# Designing a minibinder for a TF-B3 domain-containing protein from Salicaceae

Target sequence: MANLRKTLSETDVEVRFSVPSKWFKENLFSRFEGKNKLDLPVKDLSGEVQSFGFSVRTKGNHFKPVISRGWRKFVHAKGLKPGNKIIFVMENDPETGTEYKVEVIKEIRLFGRDIEGRV

Starting minibinder: QAIEKVREKFEAAAEEIEDFTIEDVLDVGEDLVKDGFSFEFEAEDEDDDTYLDIQPIINGLEEADPDSDTFSTYFKFKGKNYYLRIRRRQ

Co-folded model of the target and the binder:
Amino acid sequence: MANLRKTLSETDVEVRFSVPSKWFKENLFSRFEGKNKLDLPVKDLSGEVQSFGFSVRTKGNHFKPVISRGWRKFVHAKGLKPGNKIIFVMENDPETGTEYKVEVIKEIRLFGRDIEGRV
Amino acid sequence: QAIEKVREKFEAAAEEIEDFTIEDVLDVGEDLVKDGFSFEFEAEDEDDDTYLDIQPIINGLEEADPDSDTFSTYFKFKGKNYYLRIRRRQ
């Protein structure tokens, strides 16, 4: 399964993005090759390449894949809030060298109405 | 007693962890968010495995008003800047 779609929680926005375990195991875990971290370049809708640090926890008895490095910067740059949606889509772009694109769906207030927009 | 709860969580983590890292601060942050706090931590060092002296946070929490709804602190460690703000949600 190449696409990930998730509604952001408070923890996702304020601390780290919790990656759904099934998507992680199917798409990224083999790339870790026994390590606990993987930096992945991801293209956003503006065309900018984000460097996301994916990791699994190495302390305690918890298996929890997350995006930590680069995530807080992305959250602030895009003004992400709980309830916004994030989509990771497999899309090769030879010019940027990326294999994934990230999209965000935000609620946008326009003329007193709430509508959804991708950014 | 909101800030007292924050202090207790950081102190408990500090007792369990000999070599504290940025990842450990984030772990405490996740627990606090689940307990109804907002959590903002900005670290100039982007590597979560980087060691961090937790004592400035502990000292700040010990000096804070235990009845306050908000705590913030700024400190330097090994030439890099760190900012932490925690507030009880309404």

All structures and binding outcomes here are computed predictions, not measurements.

## 1. Positions 29, 30, 38 and 39

In the Gly29Ala, Glu30Pro, Ser38Leu and Phe39Leu variant, predicted recognition of the target is far poorer. No reliable complex emerges, so the starting sequence remains the working design. Binder Glu30, in helix 2, forms salt bridges with target Arg16, Arg57 and Lys64. Proline removes that charge and may distort the helix, although the other changes could contribute.

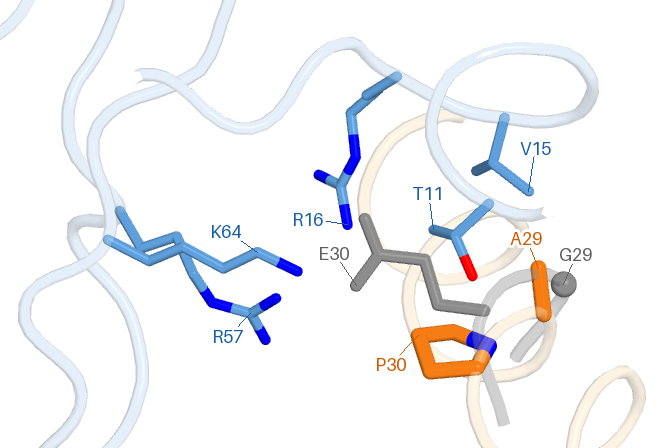
Glu30Pro and Gly29Ala overlaid on the earlier pose, with old side chains gray, new ones orange, and target residues including Arg16, Arg57 and Lys64 blue. The close-ups each come from a single predicted structure, whose polar contacts are dashed; some don't hold up in repeat predictions, and the text doesn't count them.

## 2. Positions 48, 49 and 89

One would expect the Asp48Val, Asp49Asn and Arg89Ser variant to bind far more weakly than the working design, and it is dropped. Binder Asp48 hydrogen-bonds to target Ser68, Asp49 pairs with target Lys37, and Arg89 with target Glu10 and Glu14. Neutralizing these loop residues together probably sacrifices useful charge pairing.

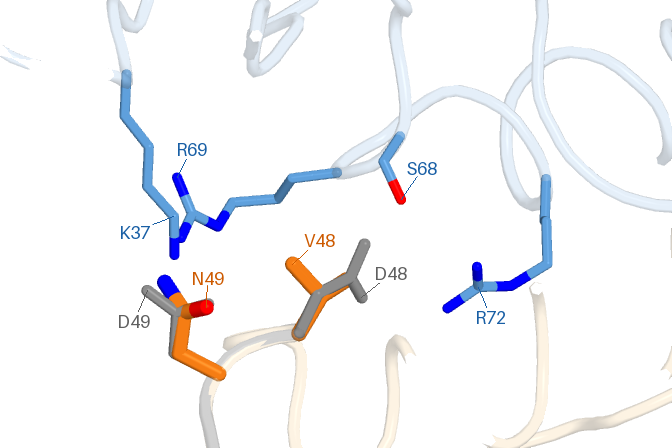
Asp49Asn and Asp48Val overlaid on the earlier pose, near target Lys37, Ser68 and Arg69.

## 3. Positions 8, 23, 40 and 48

Once Glu8Ser, Glu23Asp, Glu40Asn and Asp48Pro are in the sequence, predicted affinity is higher, and this becomes the working design. Binder Glu23 only grazed the target, whereas the shorter Asp23 forms salt bridges with target Arg16 and Arg57. Asn40, in strand 1, gains a hydrogen bond to target Arg72. Pro48 trades the bond to target Ser68 for packing against target Lys37, while Ser8 makes no lasting contact.

Elsewhere, binder Asp27 now reaches target Lys64, and binder Val33 and Lys34 rest against target Thr11. The new polar contacts plausibly help, but no change is tested alone.

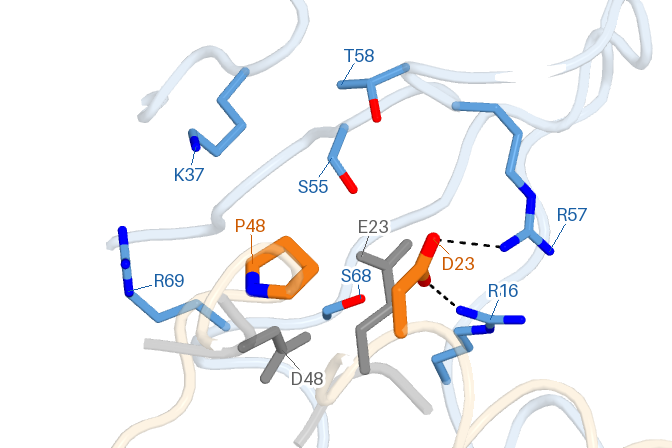
Glu23Asp and Asp48Pro with target residues including Arg16, Lys37, Arg57 and Ser68.

## 4. Positions 28, 64 and 68

For this binder, Val28Ile, Ala64Ser and Ser68Gly are predicted to hinder binding severely and are discarded. None of these helix and loop residues holds a steady contact with the target, so the contacts do not explain the loss.

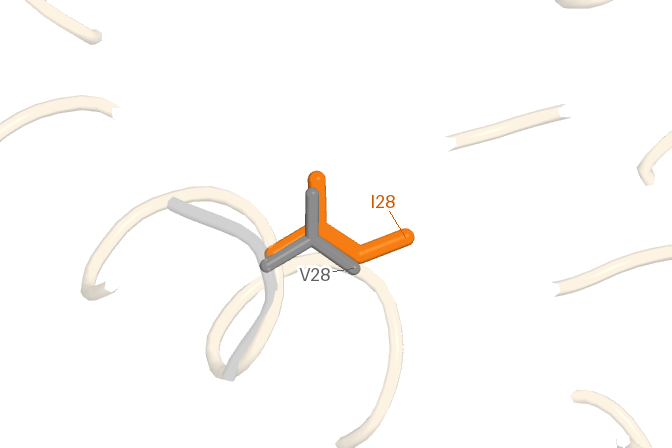
Val28Ile, with no target residue near enough to show.

## 5. Positions 33, 38 and 40

With Val33Gly, Ser38Tyr and Asn40Glu, the modelled binder holds the target far less firmly, so the working design stands. Binder Val33 lies against target Glu10 and Thr11; glycine removes that packing and may loosen helix 2. Tyr38 adds bulk beside target Glu14, and Glu40 replaces the amide that bonds to target Arg72.

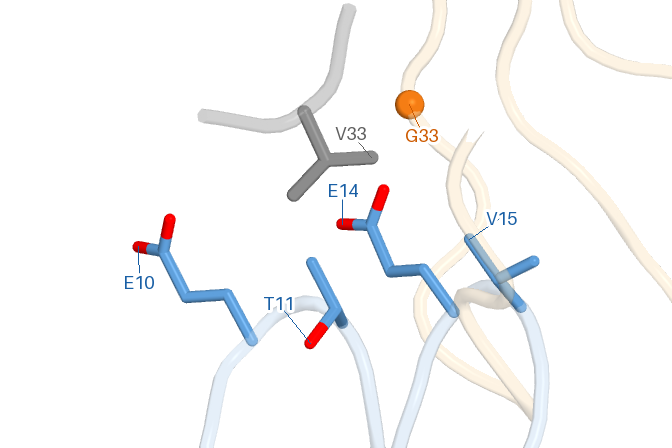
Val33Gly overlaid on the earlier pose, near target Glu10, Thr11, Glu14 and Val15.

## 6. Positions 26, 30, 49 and 89

The predicted outcome for Leu26Val, Glu30Leu, Asp49Glu and Arg89Val is a large loss, and none is kept. Binder Leu30 and Val89 cannot form their predecessors' salt bridges, a likely cost. Val26 has less reach toward target Val15 and Arg16, while Glu49 lengthens an acid already engaging target Asn36 and Lys37.

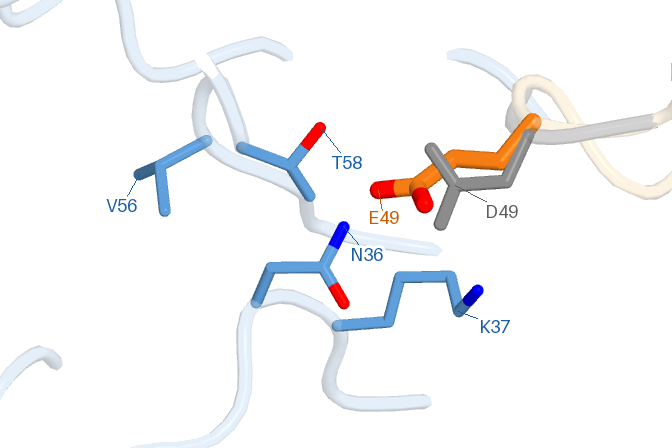
Asp49Glu overlaid on the earlier pose, near target Asn36 and Lys37.

## 7. Positions 24, 26 and 37

In the Asp24Pro, Leu26Asp and Phe37Tyr variant, computed recognition is much poorer, and it is set aside. Binder Leu26 nestles against target Val15 and Arg16, where aspartate would put a charge beside a nonpolar side chain. Asp24 no longer holds its initial salt bridge to target Lys59, but proline could disturb helix 2. Phe37 only brushes target Glu14.

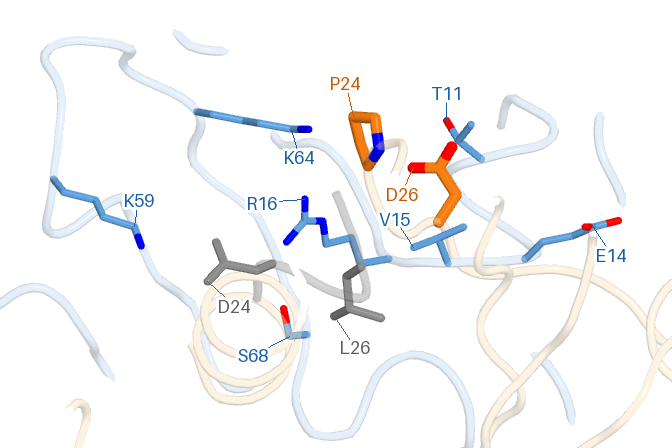
Leu26Asp and Asp24Pro overlaid on the earlier pose, with target Val15, Arg16 and Lys59 among the residues drawn.

## 8. Positions 28, 62, 64 and 75

One would expect the Val28Ile, Glu62Lys, Ala64Ser and Phe75Trp variant to bind much more weakly, so it is dropped. These binder positions lack steady target contacts, leaving the loss unexplained. Val28Ile and Ala64Ser also occur in variant 4, which makes them suspects without isolating either.

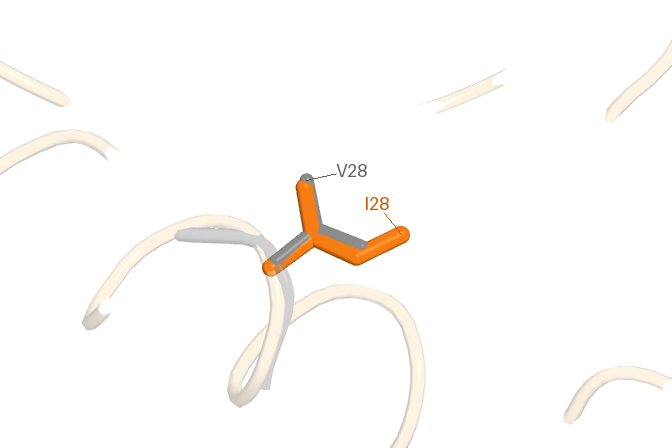
Val28Ile overlaid on the earlier pose, with no target residue in range.

## 9. Positions 3, 16, 24 and 74

Once Ile3Leu, Glu16Lys, Asp24Asn and Tyr74Pro are in the sequence, predicted affinity rises, and all enter the working design. None engages the target steadily before or after, and binder Lys34 even loses its contact with target Thr11. The contacts do not account for the gain; an effect on the binder's fold is possible.

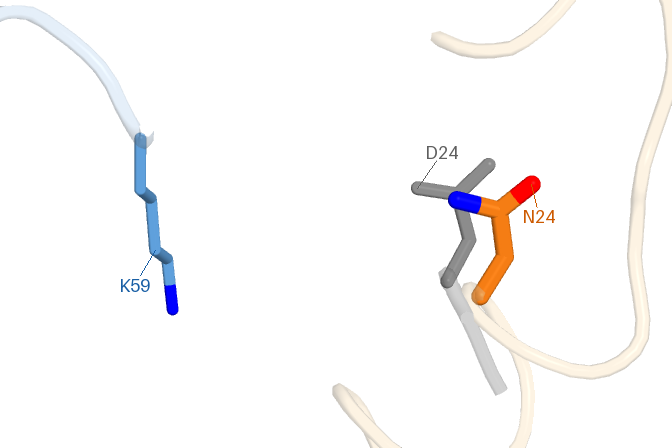
Asp24Asn with target Lys59.

## 10. Positions 26, 27, 39 and 48

For this binder, Leu26Val, Asp27Ser, Phe39Leu and Pro48Val are predicted to hinder binding greatly and are not retained. Binder Asp27 pairs with target Arg16, Arg57 and Lys64, which neutral serine cannot do. Val26 and Leu39 may cover target Val15 less well, and Val48 removes the ring resting on target Lys37.

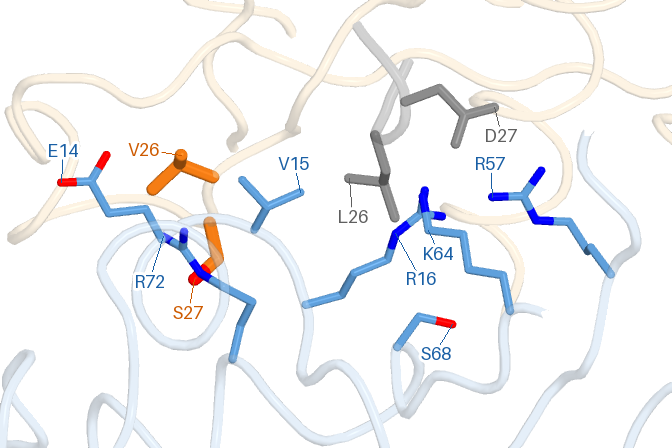
Asp27Ser and Leu26Val overlaid on the earlier pose, near target Val15, Arg16, Arg57 and Lys64.

## 11. Positions 27, 30, 46 and 89

With Asp27Glu, Glu30Lys, Glu46Phe and Arg89Lys, the modelled binder holds the target much less firmly, and the working design stays. Binder Lys30 puts a positive charge where glutamate paired with target Arg16 and Lys64, probably causing repulsion. Phe46 lacks the carboxylate of Glu46, which hydrogen-bonds to the backbone of target Gly70. Glu27 and Lys89 preserve charge but alter geometry.

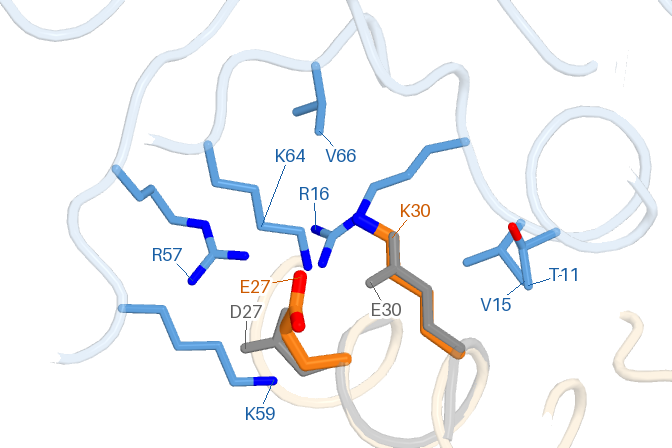
Glu30Lys and Asp27Glu overlaid on the earlier pose, near target Arg16, Arg57 and Lys64.

## 12. Positions 38, 40, 46 and 89

The predicted outcome for Ser38Asp, Asn40Asp, Glu46Phe and Arg89Leu is a heavy loss, so they are discarded. Binder Asp38 brings an acid near target Glu14 just as Leu89 removes the charge that paired with it, a seemingly unfavorable combination. Phe46 replaces a polar residue lying against target Arg69. Any attraction between binder Asp40 and target Arg72 evidently does not compensate.

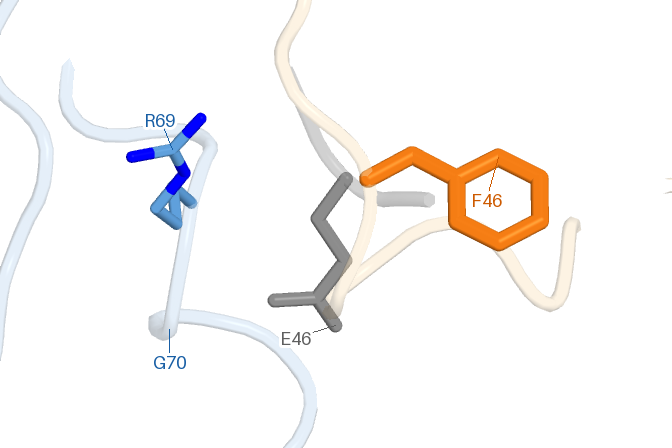
Glu46Phe overlaid on the earlier pose, beside target Arg69 and Gly70.

## 13. Positions 23, 39, 41 and 47

In the Asp23Gly, Phe39Val, Phe41Leu and Asp47Pro variant, predicted recognition is far poorer, and it is not adopted. The binder gives up the acids pairing with target Arg16 and Arg57 (Asp23) and with target Lys37 and Arg69 (Asp47), a plausible cause. Val39 also offers target Val15 less surface, while Phe41 had only skimmed target Arg72.

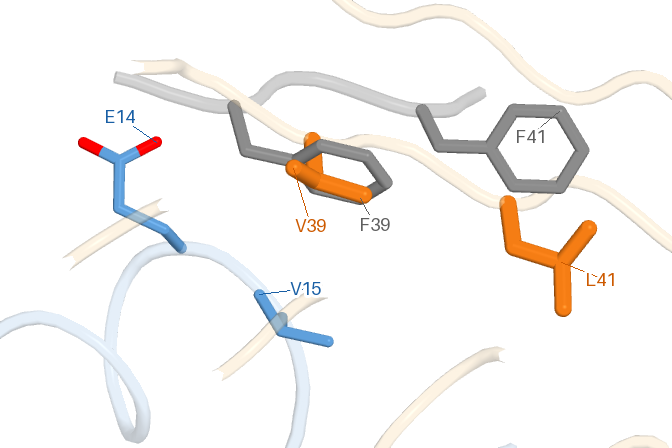
Phe39Val and Phe41Leu with target Glu14 and Val15.

## 14. Positions 26, 27, 37 and 39

One would expect the Leu26Val, Asp27Asn, Phe37Tyr and Phe39Leu variant to bind far more weakly, and it is dropped. The changes look conservative, yet binder Asn27 lacks the charge for salt bridges with target Arg16, Arg57 and Lys64. Smaller side chains at binder positions 26 and 39 may also loosen the packing around target Val15.

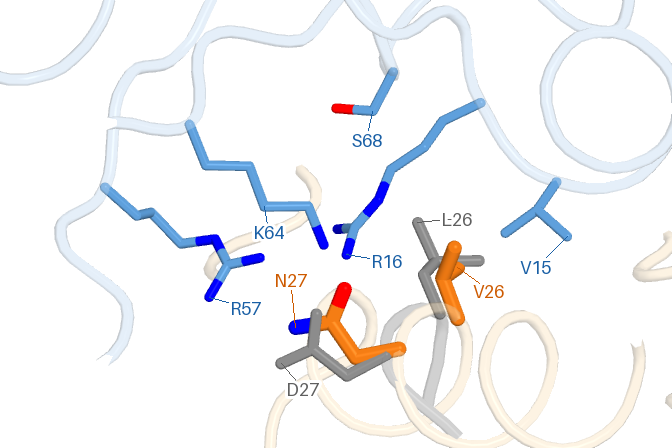
Leu26Val and Asp27Asn overlaid on the earlier pose, near target Val15, Arg16, Arg57 and Lys64.

## 15. Positions 30, 33, 39 and 41

Once Glu30Asp, Val33Glu, Phe39Ala and Phe41Met are in the sequence, predicted affinity is much lower, so none is kept. Binder Glu33 may repel target Glu10, and Asp30 may fall short of target Arg16 and Lys64. Ala39 could retain the backbone hydrogen bond to target Glu14, but lacks the ring that covers target Val15.

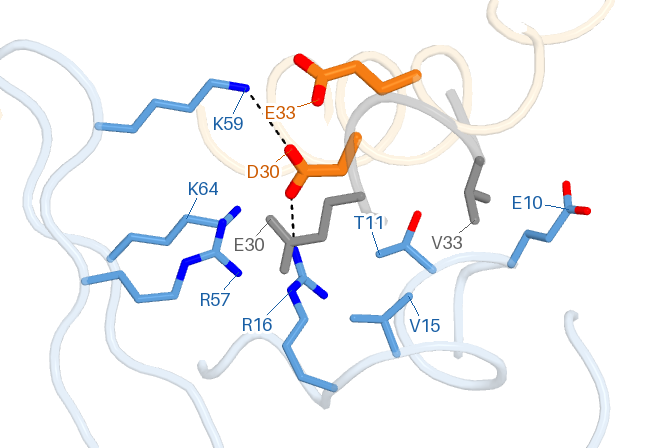
Glu30Asp and Val33Glu with target residues including Glu10, Thr11, Arg16 and Lys64.

## 16. Positions 23, 30, 46 and 47

For this binder, Asp23Met, Glu30Asp, Glu46Asp and Asp47Trp are predicted to hinder binding sharply and are set aside. Binder Met23 and Trp47 replace salt-bridging acids with large neutral groups facing basic target residues. The remaining changes shorten acids, perhaps leaving their partners out of reach.

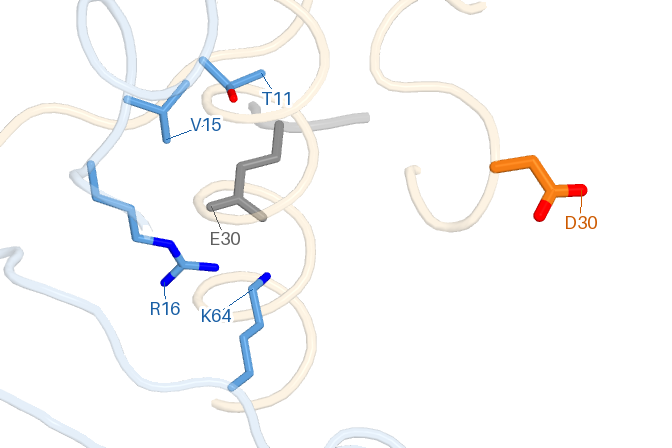
Glu30Asp overlaid on the earlier pose, near target Thr11, Val15, Arg16 and Lys64.

## 17. Positions 19, 25 and 85

With Asp19Asn, Val25Leu and Arg85Glu, the modelled binder holds the target more firmly, and all are carried forward. These binder residues, in a loop, helix 2 and strand 3 respectively, make no steady target contact before or after. Binder Lys34 regains its packing against target Thr11, hinting at an indirect adjustment, but the cause remains uncertain.

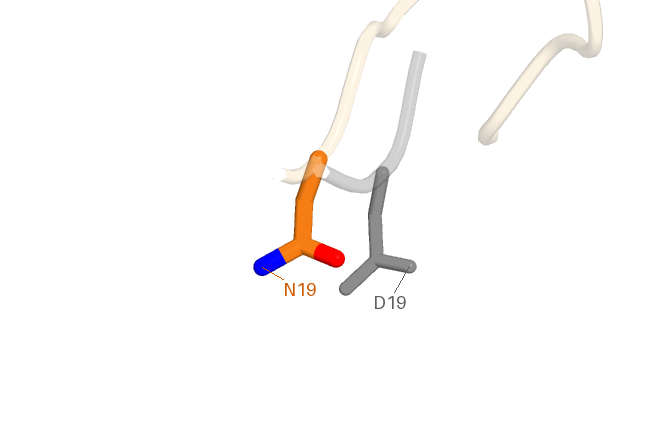
Asp19Asn, with no target residue close enough to appear.

## The final design

Variant 17 is the best overall, combining the changes from variants 3, 9 and 17. Its interface is modelled with confidence, and its predicted binding is far better than that of the starting design.

Final sequence: QALEKVRSKFEAAAEKIENFTIDNLLDVGEDLVKDGFSFNFEAEDEDPDTYLDIQPIINGLEEADPDSDTFSTPFKFKGKNYYLEIRRRQ

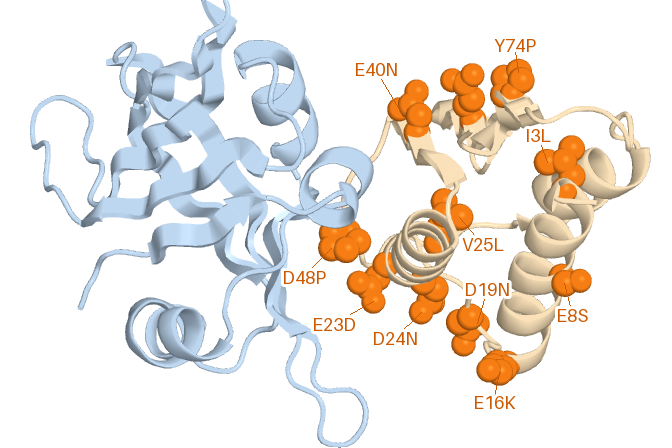
The final complex, with the target pale blue, the binder pale orange, and side chains that differ from the start as orange spheres.

## What this target wants

The predictions favor acids along binder helix 2, with Asp23, Asp27 and Glu30 facing the target's basic cluster of Arg16, Arg57 and Lys64. Beside them, binder Leu26 and Phe39 provide nonpolar cover for target Val15, and binder Val33 and Lys34 rest on target Thr11. Target Glu14 takes a backbone hydrogen bond from binder Phe39 and a salt bridge from binder Arg89.

At a second patch, the predictions favor binder Asp47, Pro48 and Asp49 around target Lys37, binder Glu46 against target Arg69 and Gly70, and the amide of binder Asn40 toward target Arg72.

They disfavor neutralizing or reversing the salt-bridging charges, shrinking the nonpolar side chains, adding acids near target Glu10 or Glu14, and putting proline or glycine into helix 2. Even conservative changes, and changes away from the interface, can accompany large predicted losses. Because every variant combines several changes, these preferences are inferences from groups.